A tyrosine, with its broad ring and polar tip, sits beside a methionine on a helix of the target, a toprim domain-containing protein from Lentilactobacillus hilgardii. The binder is an 85-residue miniprotein. All structures and binding outcomes here are computed predictions rather than measurements.

Target sequence: MLGEPINIYFFESPIDSLSYLSLNQSLKDSWLVSLEGGNIQKIGVFLENALRELKPKGKVLSSINICFDRDQAGEKFLDQTIRMYEGTKITFTDKRPKPIEGKTKTDWNDILKEEKNRKKNITL

Starting binder: SIMSLFEKIKKQMKEAQKKEAEEMKNDEDLRKKRKEFYNRLEKVRKMMKKEKDEELLAVRLIKVFFFAMEIIKKAEKKEKKRKKS

In silico complex, binder last:
Amino acid sequence: MLGEPINIYFFESPIDSLSYLSLNQSLKDSWLVSLEGGNIQKIGVFLENALRELKPKGKVLSSINICFDRDQAGEKFLDQTIRMYEGTKITFTDKRPKPIEGKTKTDWNDILKEEKNRKKNITL
Amino acid sequence: SIMSLFEKIKKQMKEAQKKEAEEMKNDEDLRKKRKEFYNRLEKVRKMMKKEKDEELLAVRLIKVFFFAMEIIKKAEKKEKKRKKS
């Protein structure tokens, strides 16, 4: 938890959330939440907690970011989440990692590894 | 809308109860869970009268929706066991 939950990021695993934080070290006023798999039913619990913390202070929940793996399961979880809140004011931003050439699936830990490899080659 | 979501959730539970095997209507665990579902839904209905924050209302209704789905899945699982025995 990095300060107030003005931005919330949902991940499938703790490793992915830590990887995302490593890639975005200036992140603040954000909750990074691991659902530990496809437990999308917990999204509502964290959204309620965030809204109840922010609204007495006159603050808004500015972004809800879905950072699931870029694979078939993550696509399904994202679609299920969006459909569940369809017709409400709750909207989600797709923040799944970009595909890596030659891989059938990608998580944020894969992106971190790729970035560290790229920086190592550039520095040398 | 919030009212539309409320009615959809209520309708899904009522339709699931119509489709249940007769034996599931007498299951004490399911009866208690269905009673709790209607209690939670009623609490949100009362909240809708006072609360104007549609984000908060939507989140509360979706939590009740997941509880309904839990009950429906449990009833389906029990029906499958009955058919196998």
């Amino acid at each position: 938890m990095l300060g107030e939950p003005i931005n919330i990021y949902f991940f499938e695993s703790p490793i992915d959330s830590l990887s995302y934080l490593s890639l975005n070290q200036s992140l603040k006023d954000s909750w990074l939440v691991s659902l530990e798999g496809g437990n999308i039913q917990k999204i509502g619990v964290f959204l309620e907690n965030a809204l109840r913390e922010l609204k007495p202070k006159g603050k808004v929940l500015s972004s809800i970011n879905i950072c699931f793996d870029r694979d078939q399961a993550g696509e399904k979880f994202l679609d299920q989440t969006i459909r569940m809140y369809e017709g409400t004011k709750i909207t989600f931003t797709d923040k799944r990692p970009k595909p890596i050439e030659g891989k059938t699936k990608t998580d944020w830990n894969d992106i971190l590894k790729e970035e560290k490899n790229r920086k190592k080659n550039i520095t040398l | 809308s919030i009212m539309s979501l409320f009615e959809k959730i209520k309708k899904q539970m009522k339709e699931a109860q119509k489709k249940e095997a007769e034996e599931m209507k007498n299951d004490e665990d399911l009866r208690k869970k269905r009673k709790e579902f209607y209690n939670r839904l009623e609490k949100v209905r009362k909240m809708m009268k006072k609360e104007k924050d549609e984000e908060l209302l939507a989140v509360r209704l979706i939590k009740v929706f997941f509880f309904a789905m839990e009950i429906i899945k449990k009833a389906e699982k029990k029906e499958k066991k009955r058919k196998k025995s």

That tyrosine is the target's Y85, and the methionine is M84. Nearby lie a hydrophobic stretch around G44 and the charged E48, R52 and K55. The binder meets this surface mainly with its fourth helix. Each mutant is built from and compared with the incumbent, the best design so far.

Problem: What does A58->R do in the binder's fourth helix?

Solution: The ranking is essentially unchanged, so the starting design stays. Arginine rests against the target's T88, as alanine did. The binder shifts, bringing its L5 and K8 onto the target's M84 while its I62 loses that contact, and these changes may cancel.

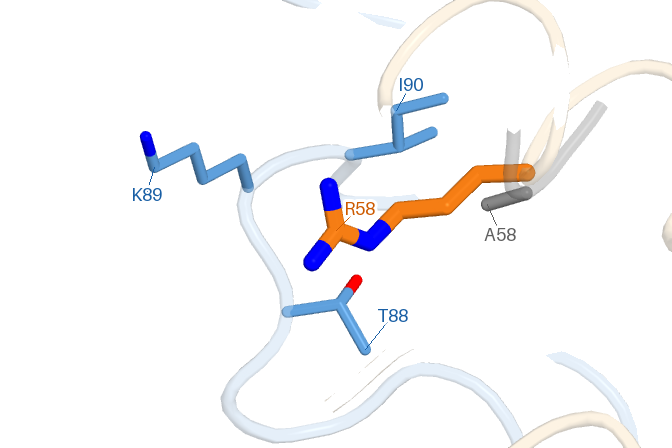
A58->R beside the target's T88, K89 and I90, with the old side chain gray, the new one orange and target residues blue. The close-ups each come from a single predicted structure, whose polar contacts are dashed; the text goes by what most predictions agree on, which may be fewer bonds.

Problem: How does I62->Q, in the same helix, fare?

Solution: It ranks worse. Isoleucine lay against the target's M84 and Y85, whereas the mutant cannot be placed reliably. A polar amide probably suits this greasy surface poorly.

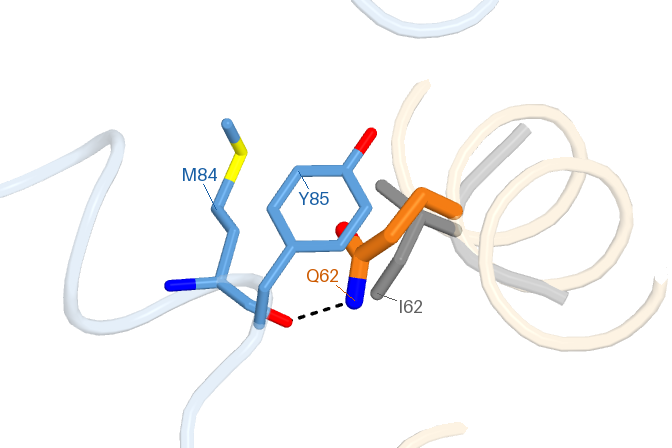
I62->Q with the target's M84 and Y85.

Problem: What follows from I72->V, further along that helix?

Solution: The modelled interface improves, and this mutant becomes the incumbent. Neither side chain touches the target consistently. The binder's V59 gains contact with the target's I90, but the contacts do not explain how removing a carbon at position 72 helps.

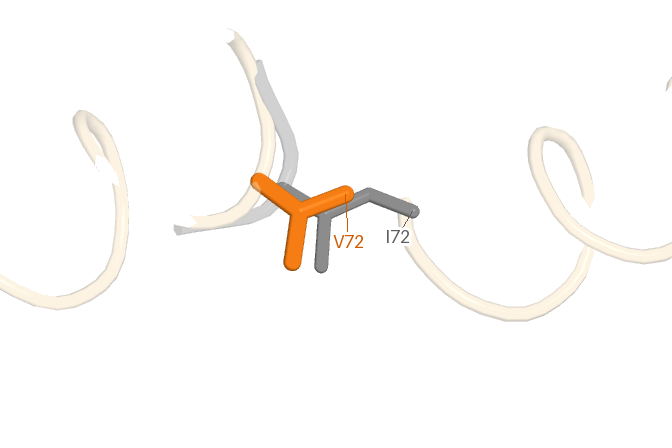
I72->V, with no target residue near enough to draw.

Problem: What happens when E55->I and I62->Y are combined?

Solution: The mutant ranks far worse, with no dependable binding arrangement. The binder's E55 had touched the target's L51 and I90 and formed a salt bridge with K55, which isoleucine cannot do. Tyrosine may also crowd the target's M84 and Y85. Either mutation could be responsible.

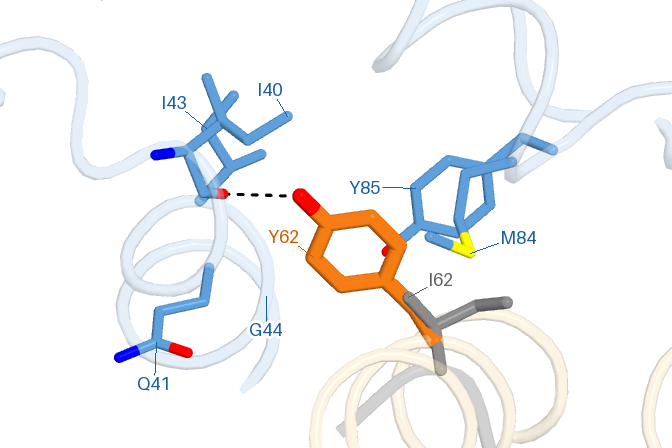
I62->Y with the target's I40, Q41, I43, G44, M84 and Y85.

Problem: How does the pair I62->A and F66->L compare?

Solution: The modelled interaction gets weaker, and the binder's placement becomes uncertain. Its I62 had covered the target's M84 and Y85, and its F66 had met I40, Q41 and M84. Both replacements are smaller and plausibly leave this surface underfilled, though their effects cannot be separated.

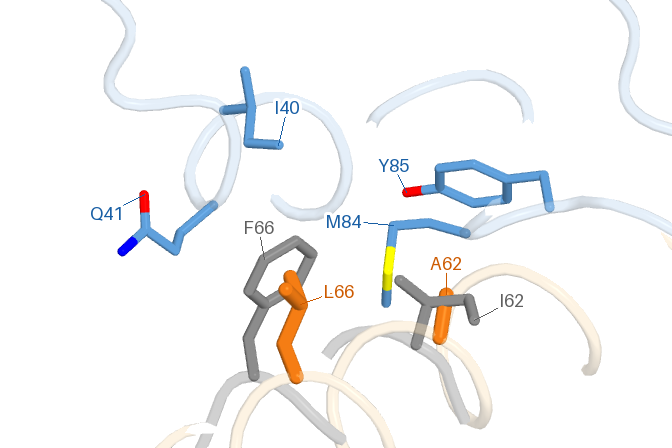
I62->A and F66->L with the target's I40, Q41, M84 and Y85.

Problem: What is the effect of K63->L in the fourth helix?

Solution: The modelled interface deteriorates. Lysine lay over the target's G44 and formed a salt bridge with E48. Leucine touches G44, V45 and E48 but has no charge, which suggests that nonpolar contact cannot replace the ion pair.

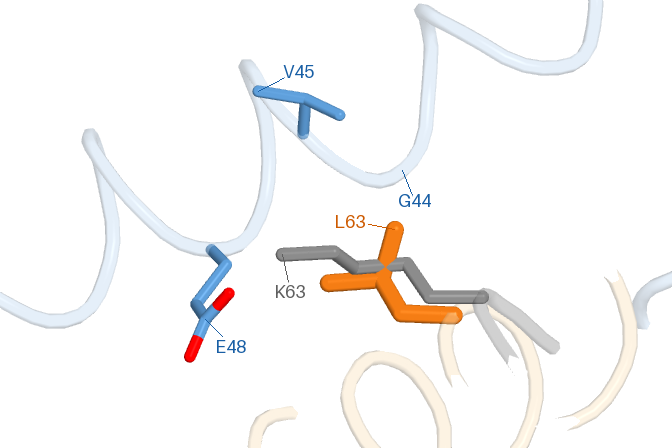
K63->L with the target's G44, V45 and E48.

Problem: Where does L56->V, early in that helix, leave the design?

Solution: It ranks far worse. Leucine leaned against the target's E48 and R52, while the valine mutant has no trustworthy placement. Valine's shorter reach and lower preference for helices are both possible causes.

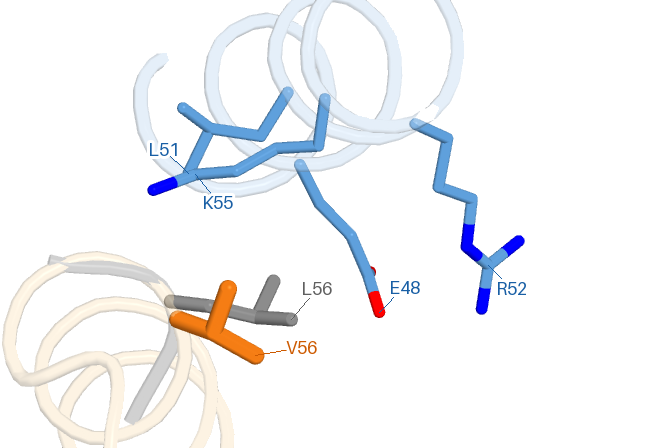
L56->V with the target's E48, L51, R52 and K55.

Problem: What does L5->R do in the binder's first helix?

Solution: The modelled interaction gets stronger, so R5 joins V72 in the incumbent. Leucine only grazed the target's T88, whereas arginine donates a hydrogen bond to the backbone of M84. That bond may outweigh the lost salt bridge between the binder's D53 and the target's K55.

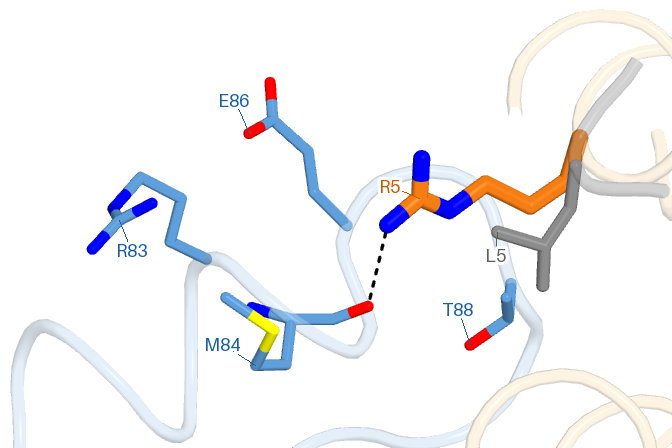
L5->R with the target's R83, M84, E86 and T88.

Problem: What comes of making R5->L together with I62->L?

Solution: This mutant ranks better and takes over as incumbent. The binder shifts, and L62 now meets the target's Y85 and F92, hydrogen bonding to Y85 through its own backbone. The restored L5 gives up arginine's hydrogen bond but nestles against M84, Y85 and T88, while the binder's K8, I9 and Q12 gather around M84.

Only I62->L separates this mutant from the earlier I72->V design, which it also outranks by way of L5->R. Leucine's different branching therefore seems to let the binder seat better.

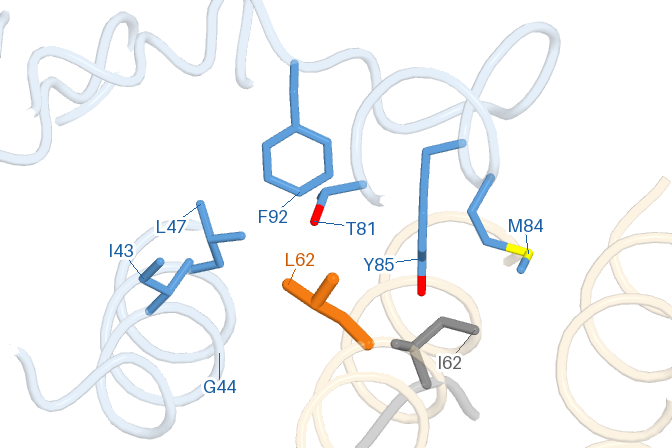
I62->L with the target's I43, G44, L47, T81, M84, Y85 and F92.

Problem: How does L5->M fare in the first helix?

Solution: The modelled interaction gets weaker. Methionine keeps leucine's contacts with the target's Y85 and T88 but misses M84, as the binder's Q12 now does too. In this arrangement, branched leucine may fit more snugly than a flexible chain.

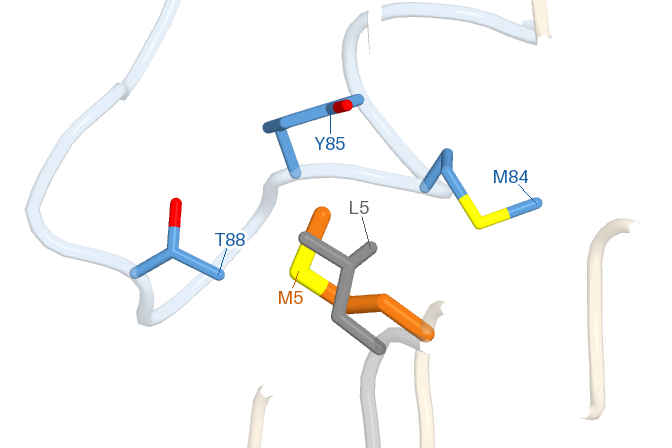
L5->M with the target's M84, Y85 and T88.

Problem: What does V59->I do in the fourth helix?

Solution: The ranking holds about level, and V59 stays. Both side chains touch the target's G44 and L47, with isoleucine exchanging E48 and I90 for L51. This hydrophobic patch appears to accept either.

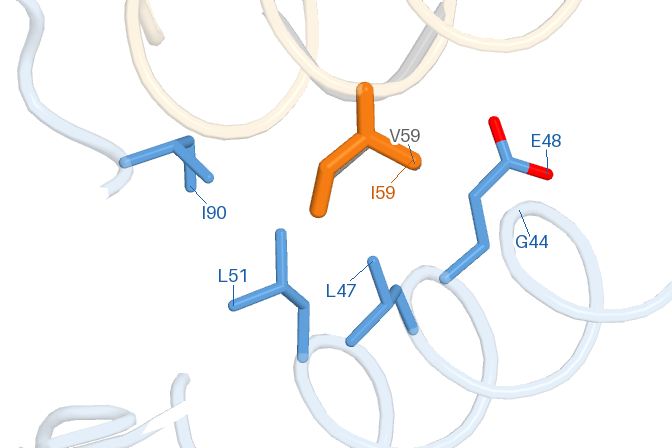
V59->I with the target's G44, L47, E48, L51 and I90.

Problem: What is the result of L62->R?

Solution: The modelled interface deteriorates sharply. Leucine sat against the target's Y85 and F92, but with arginine no reliable arrangement emerges. Burying a long, charged side chain among aromatic rings is probably costly, consistent with the poor showing of polar glutamine here.

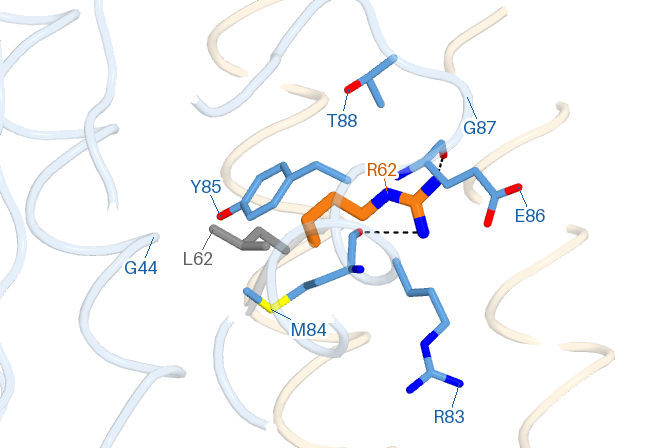
L62->R with the target's G44, R83, M84, Y85, E86, G87 and T88.

Problem: How does F65->E, a turn further along, compare?

Solution: It ranks worse. The phenylalanine ring spanned the target's Q80, T81 and M84. Glutamate hydrogen bonds to T81 and still touches M84, but loses Q80, and the binder's I9 and Q12 part from M84. The new bond apparently cannot repay the loss of a broad nonpolar face.

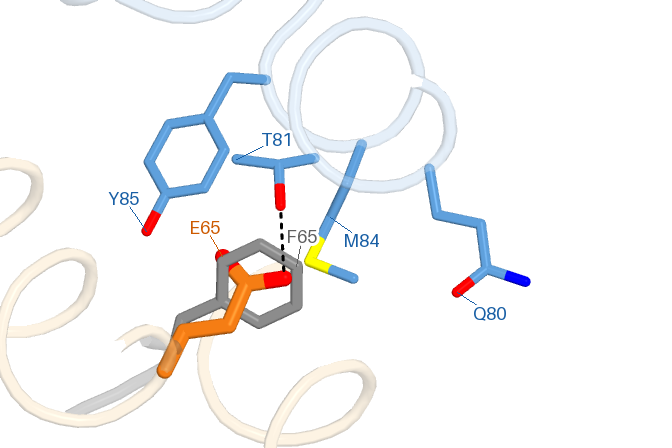
F65->E with the target's Q80, T81, M84 and Y85.

Problem: What happens with K63->R?

Solution: The modelled interaction is about as strong as before, and K63 is kept. Arginine loses contact with the target's V45 but preserves the G44 contact and the E48 salt bridge. Given the leucine result, positive charge looks like the useful feature.

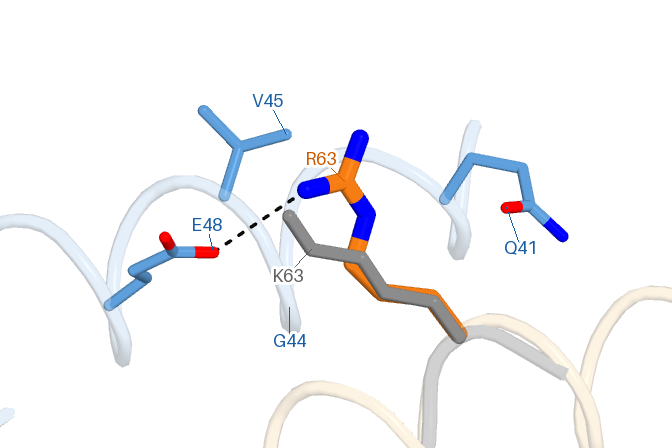
K63->R with the target's Q41, G44, V45 and E48.

Problem: What do L61->H and K63->Y do together in the fourth helix?

Solution: The modelled interaction gets much weaker. The binder's L61 only brushed the target's Y85, and H61 bonds to it through its backbone. Y63 hydrogen bonds to the backbone of the target's G44 and V45 but forfeits the E48 salt bridge. That loss fits the other results at position 63, although histidine may contribute too.

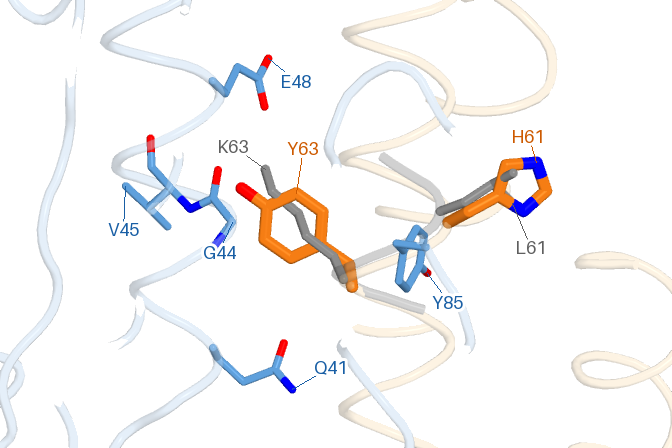
L61->H and K63->Y with the target's Q41, G44, V45, E48 and Y85.

Problem: What is the effect of E70->D in the same helix?

Solution: The ranking barely moves, so E70 stays. Glutamate touched and hydrogen bonded to the target's Q41, while the shorter aspartate makes no lasting contact. That bond seems to add little.

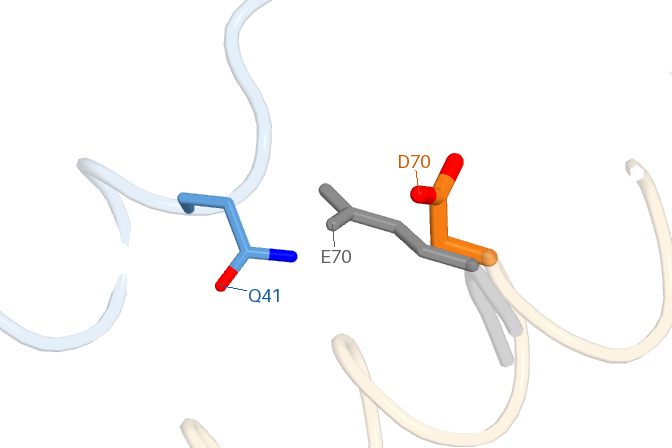
E70->D with the target's Q41.

The best design overall carries I62->L and I72->V, with position 5 back to leucine. It ranks far better than the start, and its interface is predicted with confidence.

Final binder: SIMSLFEKIKKQMKEAQKKEAEEMKNDEDLRKKRKEFYNRLEKVRKMMKKEKDEELLAVRLLKVFFFAMEIVKKAEKKEKKRKKS

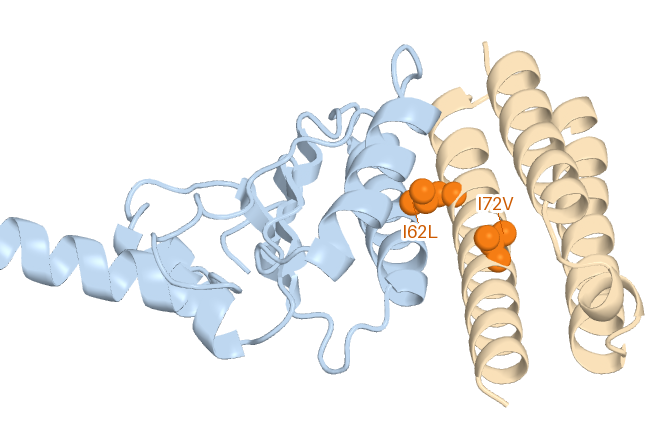
The final complex, with the target pale blue, the binder pale orange and side chains that differ from the start as orange spheres.

The predictions favor a binder that covers the target's M84 and Y85 with well-fitted hydrophobic side chains. That means leucine at binder position 62 against Y85 and F92, phenylalanine at 65 over Q80, T81 and M84, and, alongside L62, leucine rather than methionine at 5. Position 59 takes valine or isoleucine against the target's G44 and L47, and position 63 needs lysine or arginine to pair with E48. Leucine is preferred to valine at 56, and valine to isoleucine at 72, the latter for unclear reasons. The binder's E55, paired with the target's K55, and its F66, against I40 and F77, are sensible to keep, though neither was changed alone.

The predictions disfavor polar or charged side chains at binder position 62, an acid at 65 and a neutral residue at 63. On this surface, a new hydrogen bond is not expected to make up for losing a broad hydrophobic contact or the salt bridge to the target's E48.